Editing a minibinder against a DUF3846 domain-containing protein

The starting design was a minibinder of 76 residues, set against a DUF3846 domain-containing protein from a Kiritimatiellia bacterium, or possibly one domain of that protein.

Target sequence: MNNVLCLGGDAEARDSNERNAKMTRAKVLKIPARGEWSFDEVETDGEGCIQLEAMQSLVGGDIERWCLQGHGLDGLDLFLDEEGKLKEKSYNPKATILSMILLHDDCIVGDAFVCGSDAEGNSVGLTESQELALRRRLSDLGI

Starting binder sequence: LEPFTEEAVEKNKDEIKARFKEELGDDDAYDVLLSSGMPKEMVYHIYQAMVNAADNGASKELFDKFKKFVERRRGR

Here is the predicted structure of the unmutated complex.
Amino acid sequence: MNNVLCLGGDAEARDSNERNAKMTRAKVLKIPARGEWSFDEVETDGEGCIQLEAMQSLVGGDIERWCLQGHGLDGLDLFLDEEGKLKEKSYNPKATILSMILLHDDCIVGDAFVCGSDAEGNSVGLTESQELALRRRLSDLGI
Amino acid sequence: LEPFTEEAVEKNKDEIKARFKEELGDDDAYDVLLSSGMPKEMVYHIYQAMVNAADNGASKELFDKFKKFVERRRGR
Repeated sequence: MNNVLCLGGDAEARDSNERNAKMTRAKVLKIPARGEWSFDEVETDGEGCIQLEAMQSLVGGDIERWCLQGHGLDGLDLFLDEEGKLKEKSYNPKATILSMILLHDDCIVGDAFVCGSDAEGNSVGLTESQELALRRRLSDLGI
Repeated sequence: LEPFTEEAVEKNKDEIKARFKEELGDDDAYDVLLSSGMPKEMVYHIYQAMVNAADNGASKELFDKFKKFVERRRGR
């Protein structure tokens, strides 16, 4: 309910479109095995949860979740192809370096991405604060 | 990150080893990473990230994570 909004259709449509945009698209950090990382938006289920198909497309296979909590970056997960090593995908130096800093001691292969996690374990978009924290970490590492 | 080639790593091998010693206080870090089965390309990129962290004035916490990463691979 919009307590102070105009009753005109344009005003309500604009508010609904802004809310829908936040619910239909989610920001993630894409980290391809080759090339540059980027912050991009991906499709959700309309309620802010990133769809499995979108996640599978980003990594090129079935997903594996690495929980990145515990270092001032709470609520972050990194996703990668669970069979990437069996498929002999190329090493992902930037994702490996980033995850090494976030407590994992294994090497990542293939394309990866980072997104948020809500209290129920759903994969959601990065908050502005999480994006800034990731940008700072990437900058410090020169990646 | 600089593009990897075998030639670039071999040309700078002594510098890479010296920098791991300087930044992490670990004489064996380079050899530990290689002997753990890590490809030279990854070791080179970890070296670059460490140098970048130093040049950018990153916190001691970040360097402690590099040290912990090396220690975890030391037993492999």

All structures and outcomes described here came from prediction, and none from experiment.

The binder met the target mainly through its third and fourth helices. Along helix 3, Met42, His45 and Ala49 lay across target Tyr91, Pro93, Thr96 and Ile97, while Asn52, Ala53 and Asn56 hydrogen-bonded to the target backbone from Ser139 to Leu141. Along helix 4, Leu62, Phe66 and Phe69 covered a hydrophobic patch formed by target Met100, Ile101 and Leu141. The binder's arginine-rich tail ended beside target Asp105.

Each design was made from the parent sequence, meaning the leading binder at that point, and was compared with it. Edited positions always belong to the binder.

Design 1. Three edits came together: Leu1 to Phe, Ala49 to Met and Phe66 to His. Leu1, at the N-terminus, had touched target Lys94 and Ile143, Ala49 had faced target Ile97, and Phe66 had covered the hydrophobic patch. The design was predicted to bind far worse. Its placement on the target was too uncertain to read contacts from, and no single edit could be blamed.

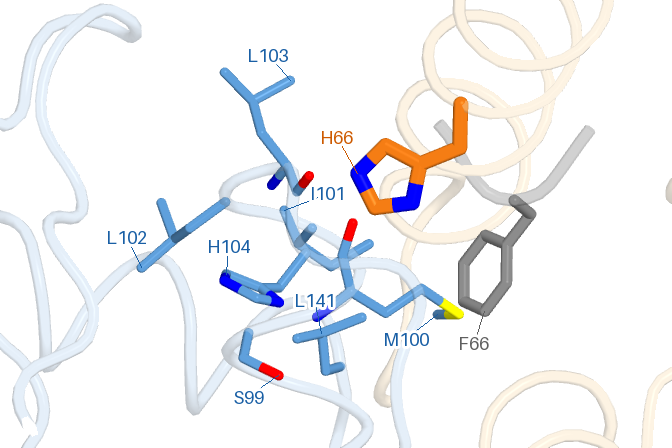
Phe66 to His near target Met100, Ile101 and Leu141, with the variant overlaid on the earlier pose, the old side chain gray, the new one orange and target residues blue. In every panel, a dashed line is a polar contact in that particular model; a bond that most other predictions lack is treated as absent in the text.

Design 2. Lys65 to Gln altered a helix 4 residue that had leaned on target Ile101 and hydrogen-bonded to its backbone. Predicted affinity was higher, and this design became the parent sequence. Gln65 hydrogen-bonded to target Arg137, although a few binder contacts with target Ile101 and Asp105 lapsed. Removing a positive charge from the neighborhood of that arginine probably helped.

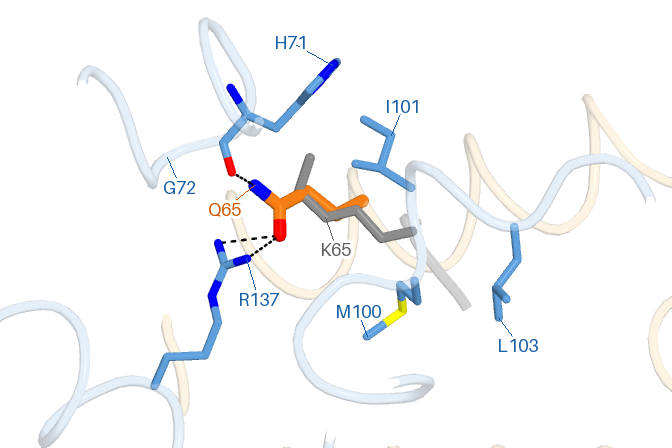
Lys65 to Gln among target His71, Ile101 and Arg137.

Design 3. This design combined Met38 to Phe, Ala53 to Gln and Arg76 to Tyr. In the parent sequence, Met38 had no lasting target contact, Ala53 shared a backbone hydrogen bond with target Asp140, and Arg76 formed a salt bridge with target Asp105. The combination was predicted to be strongly deleterious. Phe38 reached target Cys107, but Gln53 and Tyr76 only grazed the target. The binder moved, losing the backbone bonds from positions 52 and 53. Crowding at position 53 or the missing salt bridge could have contributed.

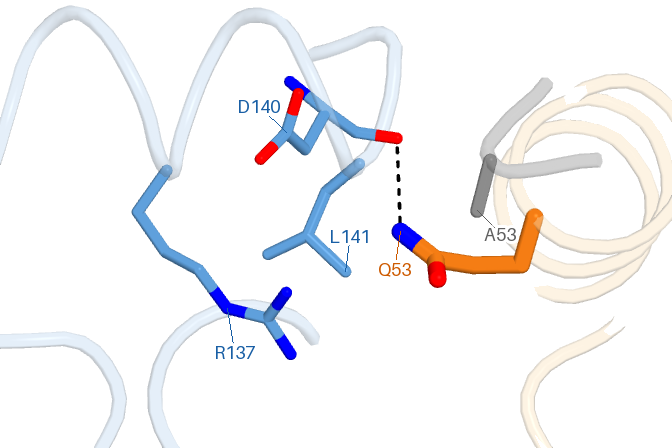
Ala53 to Gln beside target Arg137, Asp140 and Leu141.

Design 4. Pro39 to Glu replaced a loop residue that had rested against target Tyr91. The edit was predicted to be neutral and was not kept. Glu39 found no regular partner, which suggested that the proline's contact had been worth little.

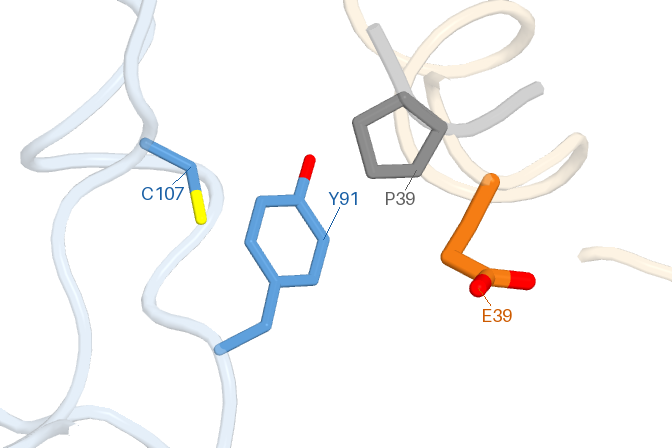
Pro39 to Glu near target Tyr91 and Cys107.

Design 5. Leu62 to Phe enlarged a helix 4 side chain that had sat against target Leu141. Predicted affinity was much lower. The ring touched target Ile101, Arg137 and Leu141, but binder Phe66 lost target Leu141 and binder Ala58 lost target Asp140. The larger group probably gained its contacts by displacing its neighbors.

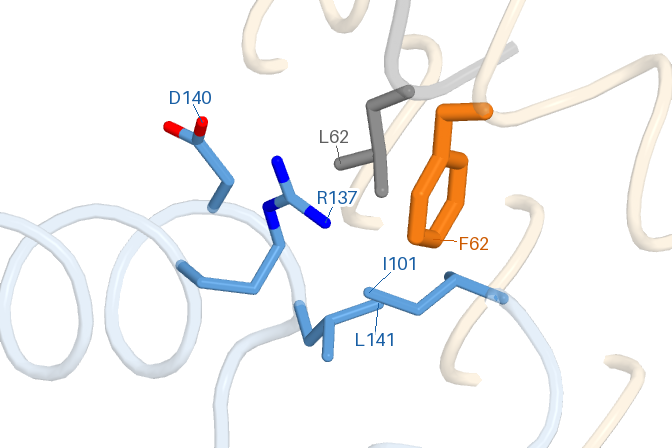
Leu62 to Phe amid target Ile101, Arg137, Asp140 and Leu141.

Design 6. Ala8 to Glu fell in helix 1, at a position that did not engage the target. Predicted affinity was essentially unchanged, and the parent sequence stayed. Glu8 also remained clear of the target, so the new charge apparently had nothing there to attract or repel.

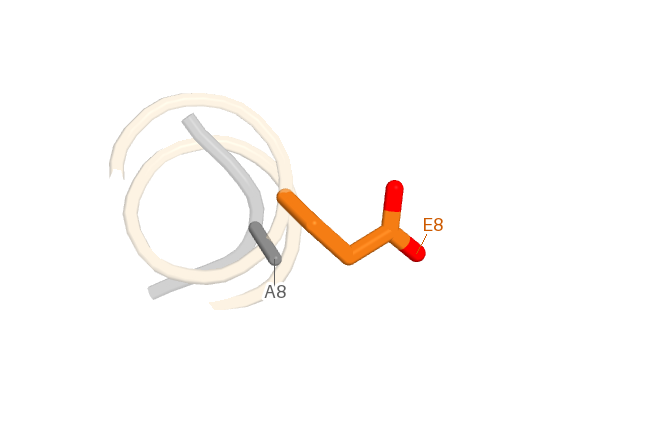
Ala8 to Glu, with no target residue near enough to appear.

Design 7. Helix 4 received Leu62 to Met, Phe66 to Trp and Phe69 to Trp. The old residues had shared target Leu141 and Met100 among them, with Phe66 touching both. The design was predicted to bind worse. Met62 exchanged target Leu141 for Ile101 and Arg137, Trp66 kept the old partners, and Trp69 added a hydrogen bond to the backbone of target His104. Binder Met42 and Ala58 both lost contacts. The combined bulk may have been too much for this surface.

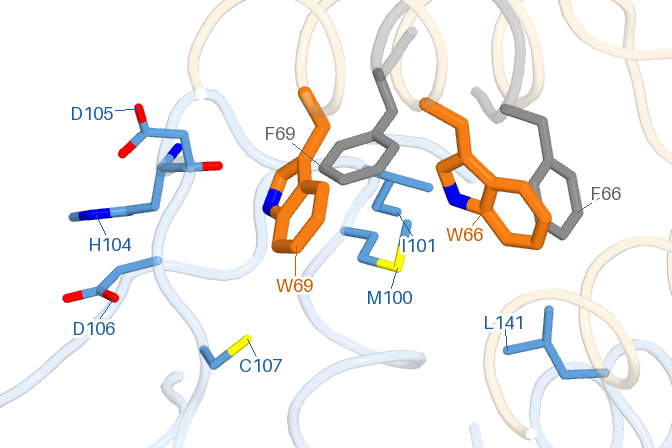
Phe66 to Trp and Phe69 to Trp near target Met100, His104, Asp105 and Leu141.

Design 8. Arg73 to Gln changed a helix 4 residue that had only brushed the target loop from His104 to Asp106. The prediction was for no real change in binding, and the edit was set aside. Gln73 skimmed target Asp105. Despite the acidic residues nearby, the arginine's charge seemed to have contributed little.

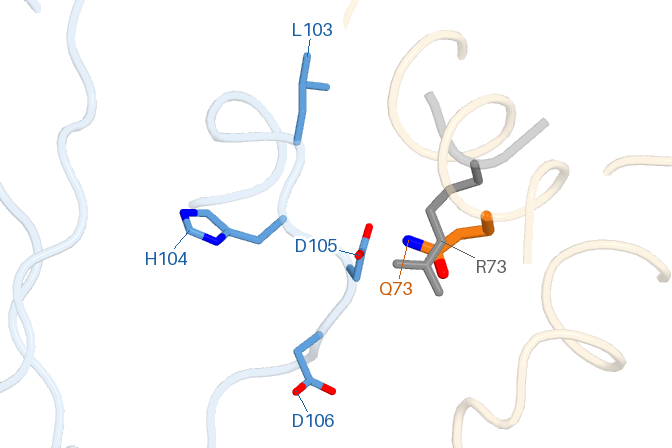
Arg73 to Gln beside target His104, Asp105 and Asp106.

Design 9. Ala58 to Arg lay in the loop between helices 3 and 4, where the alanine had touched target Asp140. The design was predicted to bind about as well as the parent sequence, which was retained. Arg58 formed no salt bridge or other stable contact, while binder Asn56 and Leu62 settled against target Asp140, perhaps making up for the loss.

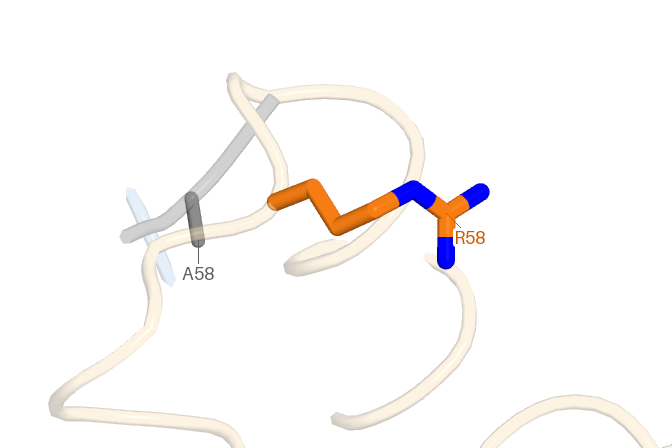
Ala58 to Arg, with the old binder overlaid on the new pose and no target residue within drawing range.

Design 10. Ala49 to Arg put a long, charged side chain where a methyl group on helix 3 had met target Ile97. This edit was predicted to be deleterious. Arg49 touched target Ile97, Leu141 and Ile143 and hydrogen-bonded to the Leu141 backbone, but binder Leu1 lost target Ile143 and binder Asn52 lost its packing against target Leu141. The arginine probably intruded on space that those residues already used.

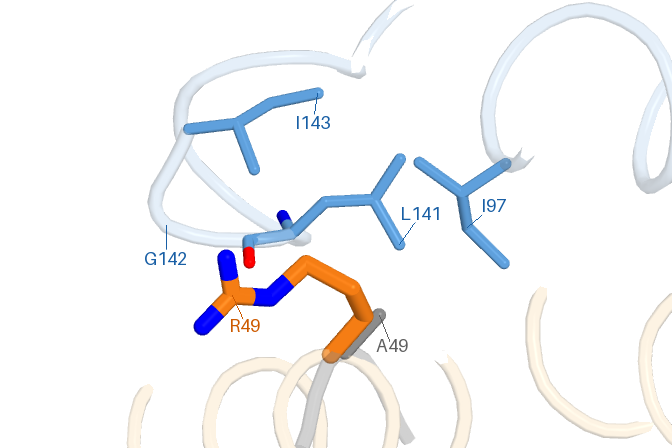
Ala49 to Arg among target Ile97, Leu141 and Ile143.

Design 11. The edits were Ala58 to Leu, Leu62 to Ile and Phe66 to Leu. Ala58 had touched target Asp140, Leu62 and Phe66 had both touched target Leu141, and Phe66 had also met target Met100. Predicted affinity fell sharply. Leu58 stayed on target Asp140, but Ile62 touched only target Ile101 and Leu66 only target Met100. Backbone bonds to target Ser139 and Asp140 also broke. Uncovering target Leu141 was a plausible cause, though the edits could not be separated.

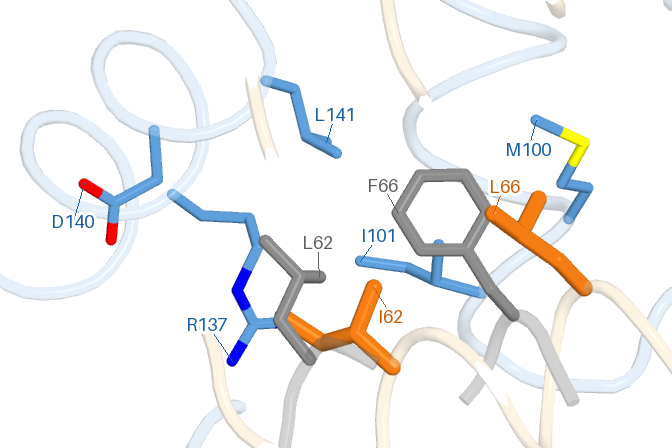
Leu62 to Ile and Phe66 to Leu near target Met100, Ile101 and Leu141.

Design 12. Met42 to Tyr was joined by Leu62 to Tyr and Arg72 to Thr. Met42 had spanned target Pro93, Thr96 and Cys107, Leu62 had met target Leu141, and Arg72 had lain along target His104. The design was predicted to bind much worse. Tyr42 added target Tyr91, Tyr62 hydrogen-bonded to target Asp140, and Thr72 touched target Asp105, but the binder sat differently. Given design 5, the ring at position 62 was a likely suspect.

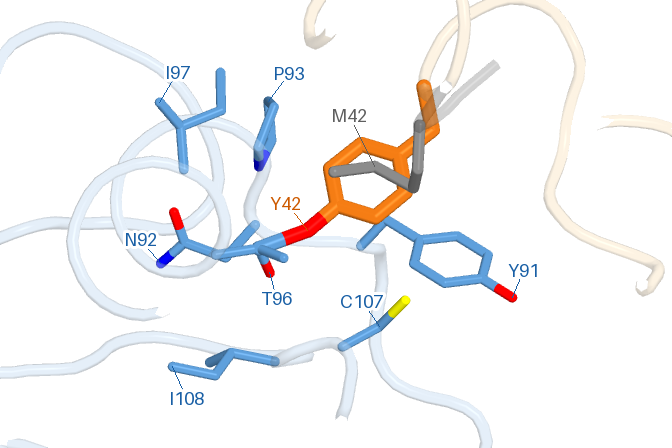
Met42 to Tyr near target Tyr91, Pro93, Thr96 and Cys107.

Design 13. Ala49 to Phe placed an aromatic ring at the helix 3 position facing target Ile97. Predicted affinity was lower. Phe49 spread across target Pro93, Lys94, Ile97 and Ile143, and binder Leu1 again lost target Ile143. Since both a charged and a hydrophobic replacement had fared poorly here, size was probably the shared problem.

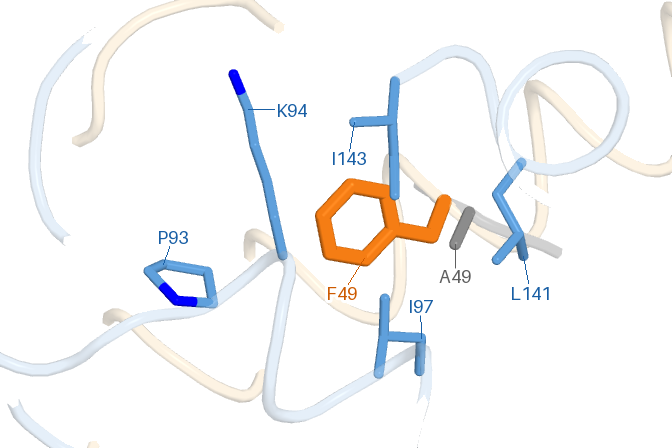
Ala49 to Phe among target Pro93, Lys94, Ile97 and Ile143.

Design 14. Three acidic residues entered through Pro3 to Glu, Ala8 to Glu and Gln65 to Glu. Only Gln65 had engaged the target, through its hydrogen bond to Arg137. The set was predicted to be neutral and was not carried forward. Glu3 and Glu8 stayed off the target, while Glu65 formed a salt bridge with target Arg137 and a hydrogen bond with target His71. The cost of taking a charge out of water may have offset those gains.

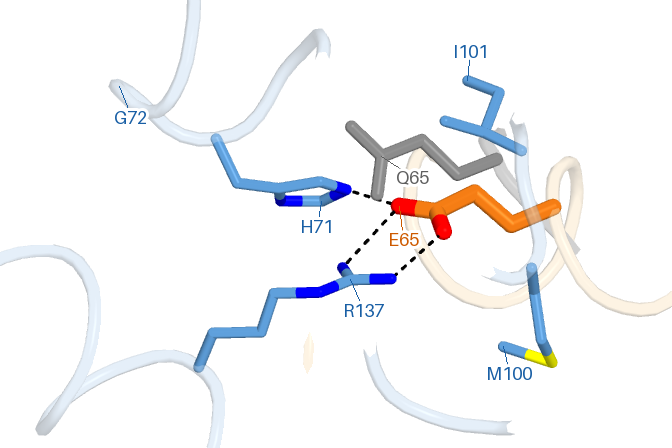
Gln65 to Glu beside target His71, Ile101 and Arg137.

Design 15. This design carried Met42 to Leu, Gln65 to Leu and Arg72 to Lys. Met42 had touched target Pro93, Thr96 and Cys107, Gln65 had bonded to target Arg137, and Arg72 had rested on target His104. Predicted affinity held level, leaving the parent sequence in place. Leu42 met target Tyr91 and Thr96, Leu65 met target His71 and Ile101, and Lys72 hydrogen-bonded to the backbone of target Leu103. The bond to target Arg137 thus seemed dispensable, at least in this combination.

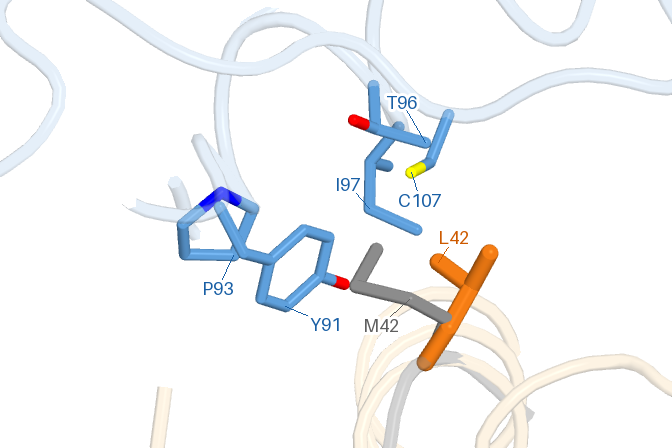
Met42 to Leu near target Tyr91, Pro93, Thr96 and Cys107.

Design 16. Phe66 to His was made alone, replacing the ring that had bridged target Met100 and Leu141. It was predicted to be highly deleterious. His66 kept target Met100 but lost Leu141. A smaller, polar ring probably covered the hydrophobic patch poorly, which could also account for part of the result in design 1.

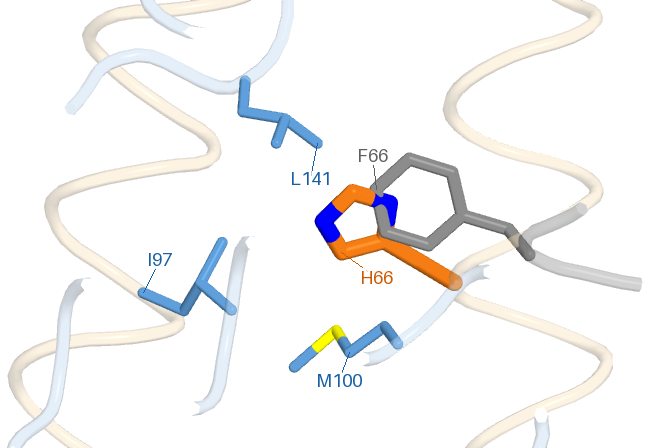
Phe66 to His near target Ile97, Met100 and Leu141.

Design 17. Lys68 to His changed a helix 4 residue that had no persistent contact with the target. The design was predicted to bind neither better nor worse, and it was not kept. His68 made no such contact either, so the position probably mattered little to the interface.

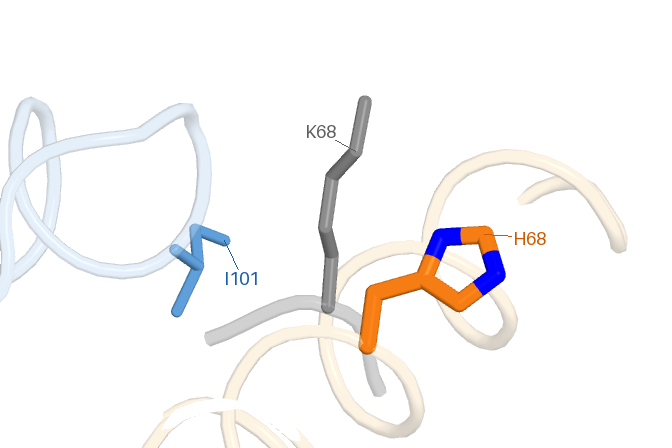
Lys68 to His near target Ile101.

Design 18. The edits were Ile46 to Leu, Phe69 to Leu and Arg73 to Met. Ile46, on helix 3, had only just reached target Ile97, Phe69 had rested on target Met100, and Arg73 had skirted the target loop around Asp105. The design was predicted to bind better and became the parent sequence. Leu46 took over target Met100, Leu69 met target Leu103, and Met73 lay against target His104. Binder Met42 also gained target Leu103, and binder Leu62 gained target Arg137. Nonpolar packing seemed to fit better along this edge, although no edit could be credited alone.

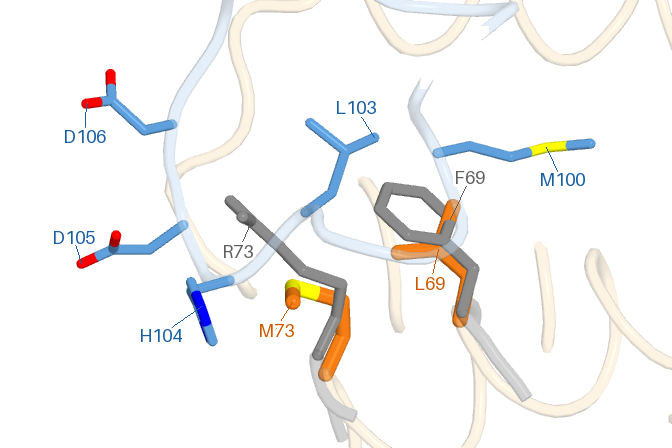
Phe69 to Leu and Arg73 to Met near target Met100, Leu103 and His104.

Design 18 was the best overall, carrying Ile46 to Leu, Lys65 to Gln, Phe69 to Leu and Arg73 to Met. It was predicted to bind far better than the starting design, and its interface was modelled with confidence.

Final binder sequence: LEPFTEEAVEKNKDEIKARFKEELGDDDAYDVLLSSGMPKEMVYHLYQAMVNAADNGASKELFDQFKKLVERMRGR

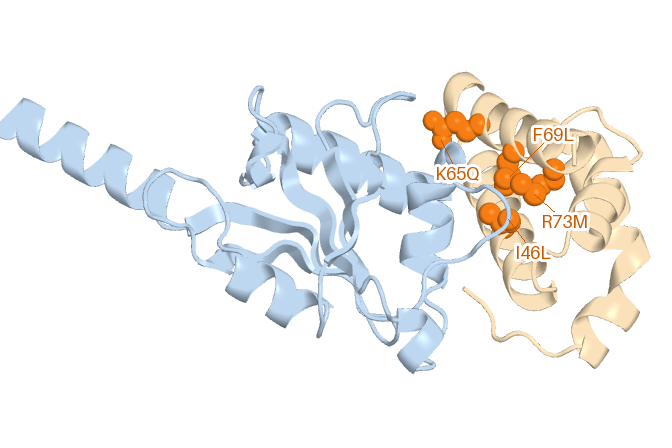
The final complex, with the target pale blue, the binder pale orange and side chains that differ from the start shown as orange spheres.

The predictions favored a binder that covered the target's hydrophobic surface with closely fitted side chains. At the center, they favored Leu62 and Phe66 over target Leu141 and Met100, and a small Ala49 against target Ile97. Beside these, binder Asn52, Ala53 and Asn56 held the target backbone from Ser139 to Leu141, while Met42 and His45 covered the region around target Tyr91 and Pro93.

Toward target Met100, Leu103 and His104, the predictions favored nonpolar, nonaromatic residues at binder positions 46, 69 and 73, taken as a set. At binder position 65, near target Arg137, they preferred Gln to Lys, and both Glu and Leu were tolerated in combination with other edits. Single edits at binder positions 8, 39, 58 and 68 made little predicted difference.

The predictions argued against large side chains at binder position 49, an aromatic ring at 62 and a polar ring at 66. Added contacts were a poor guide to predicted affinity when they came at the expense of neighbors that already fitted.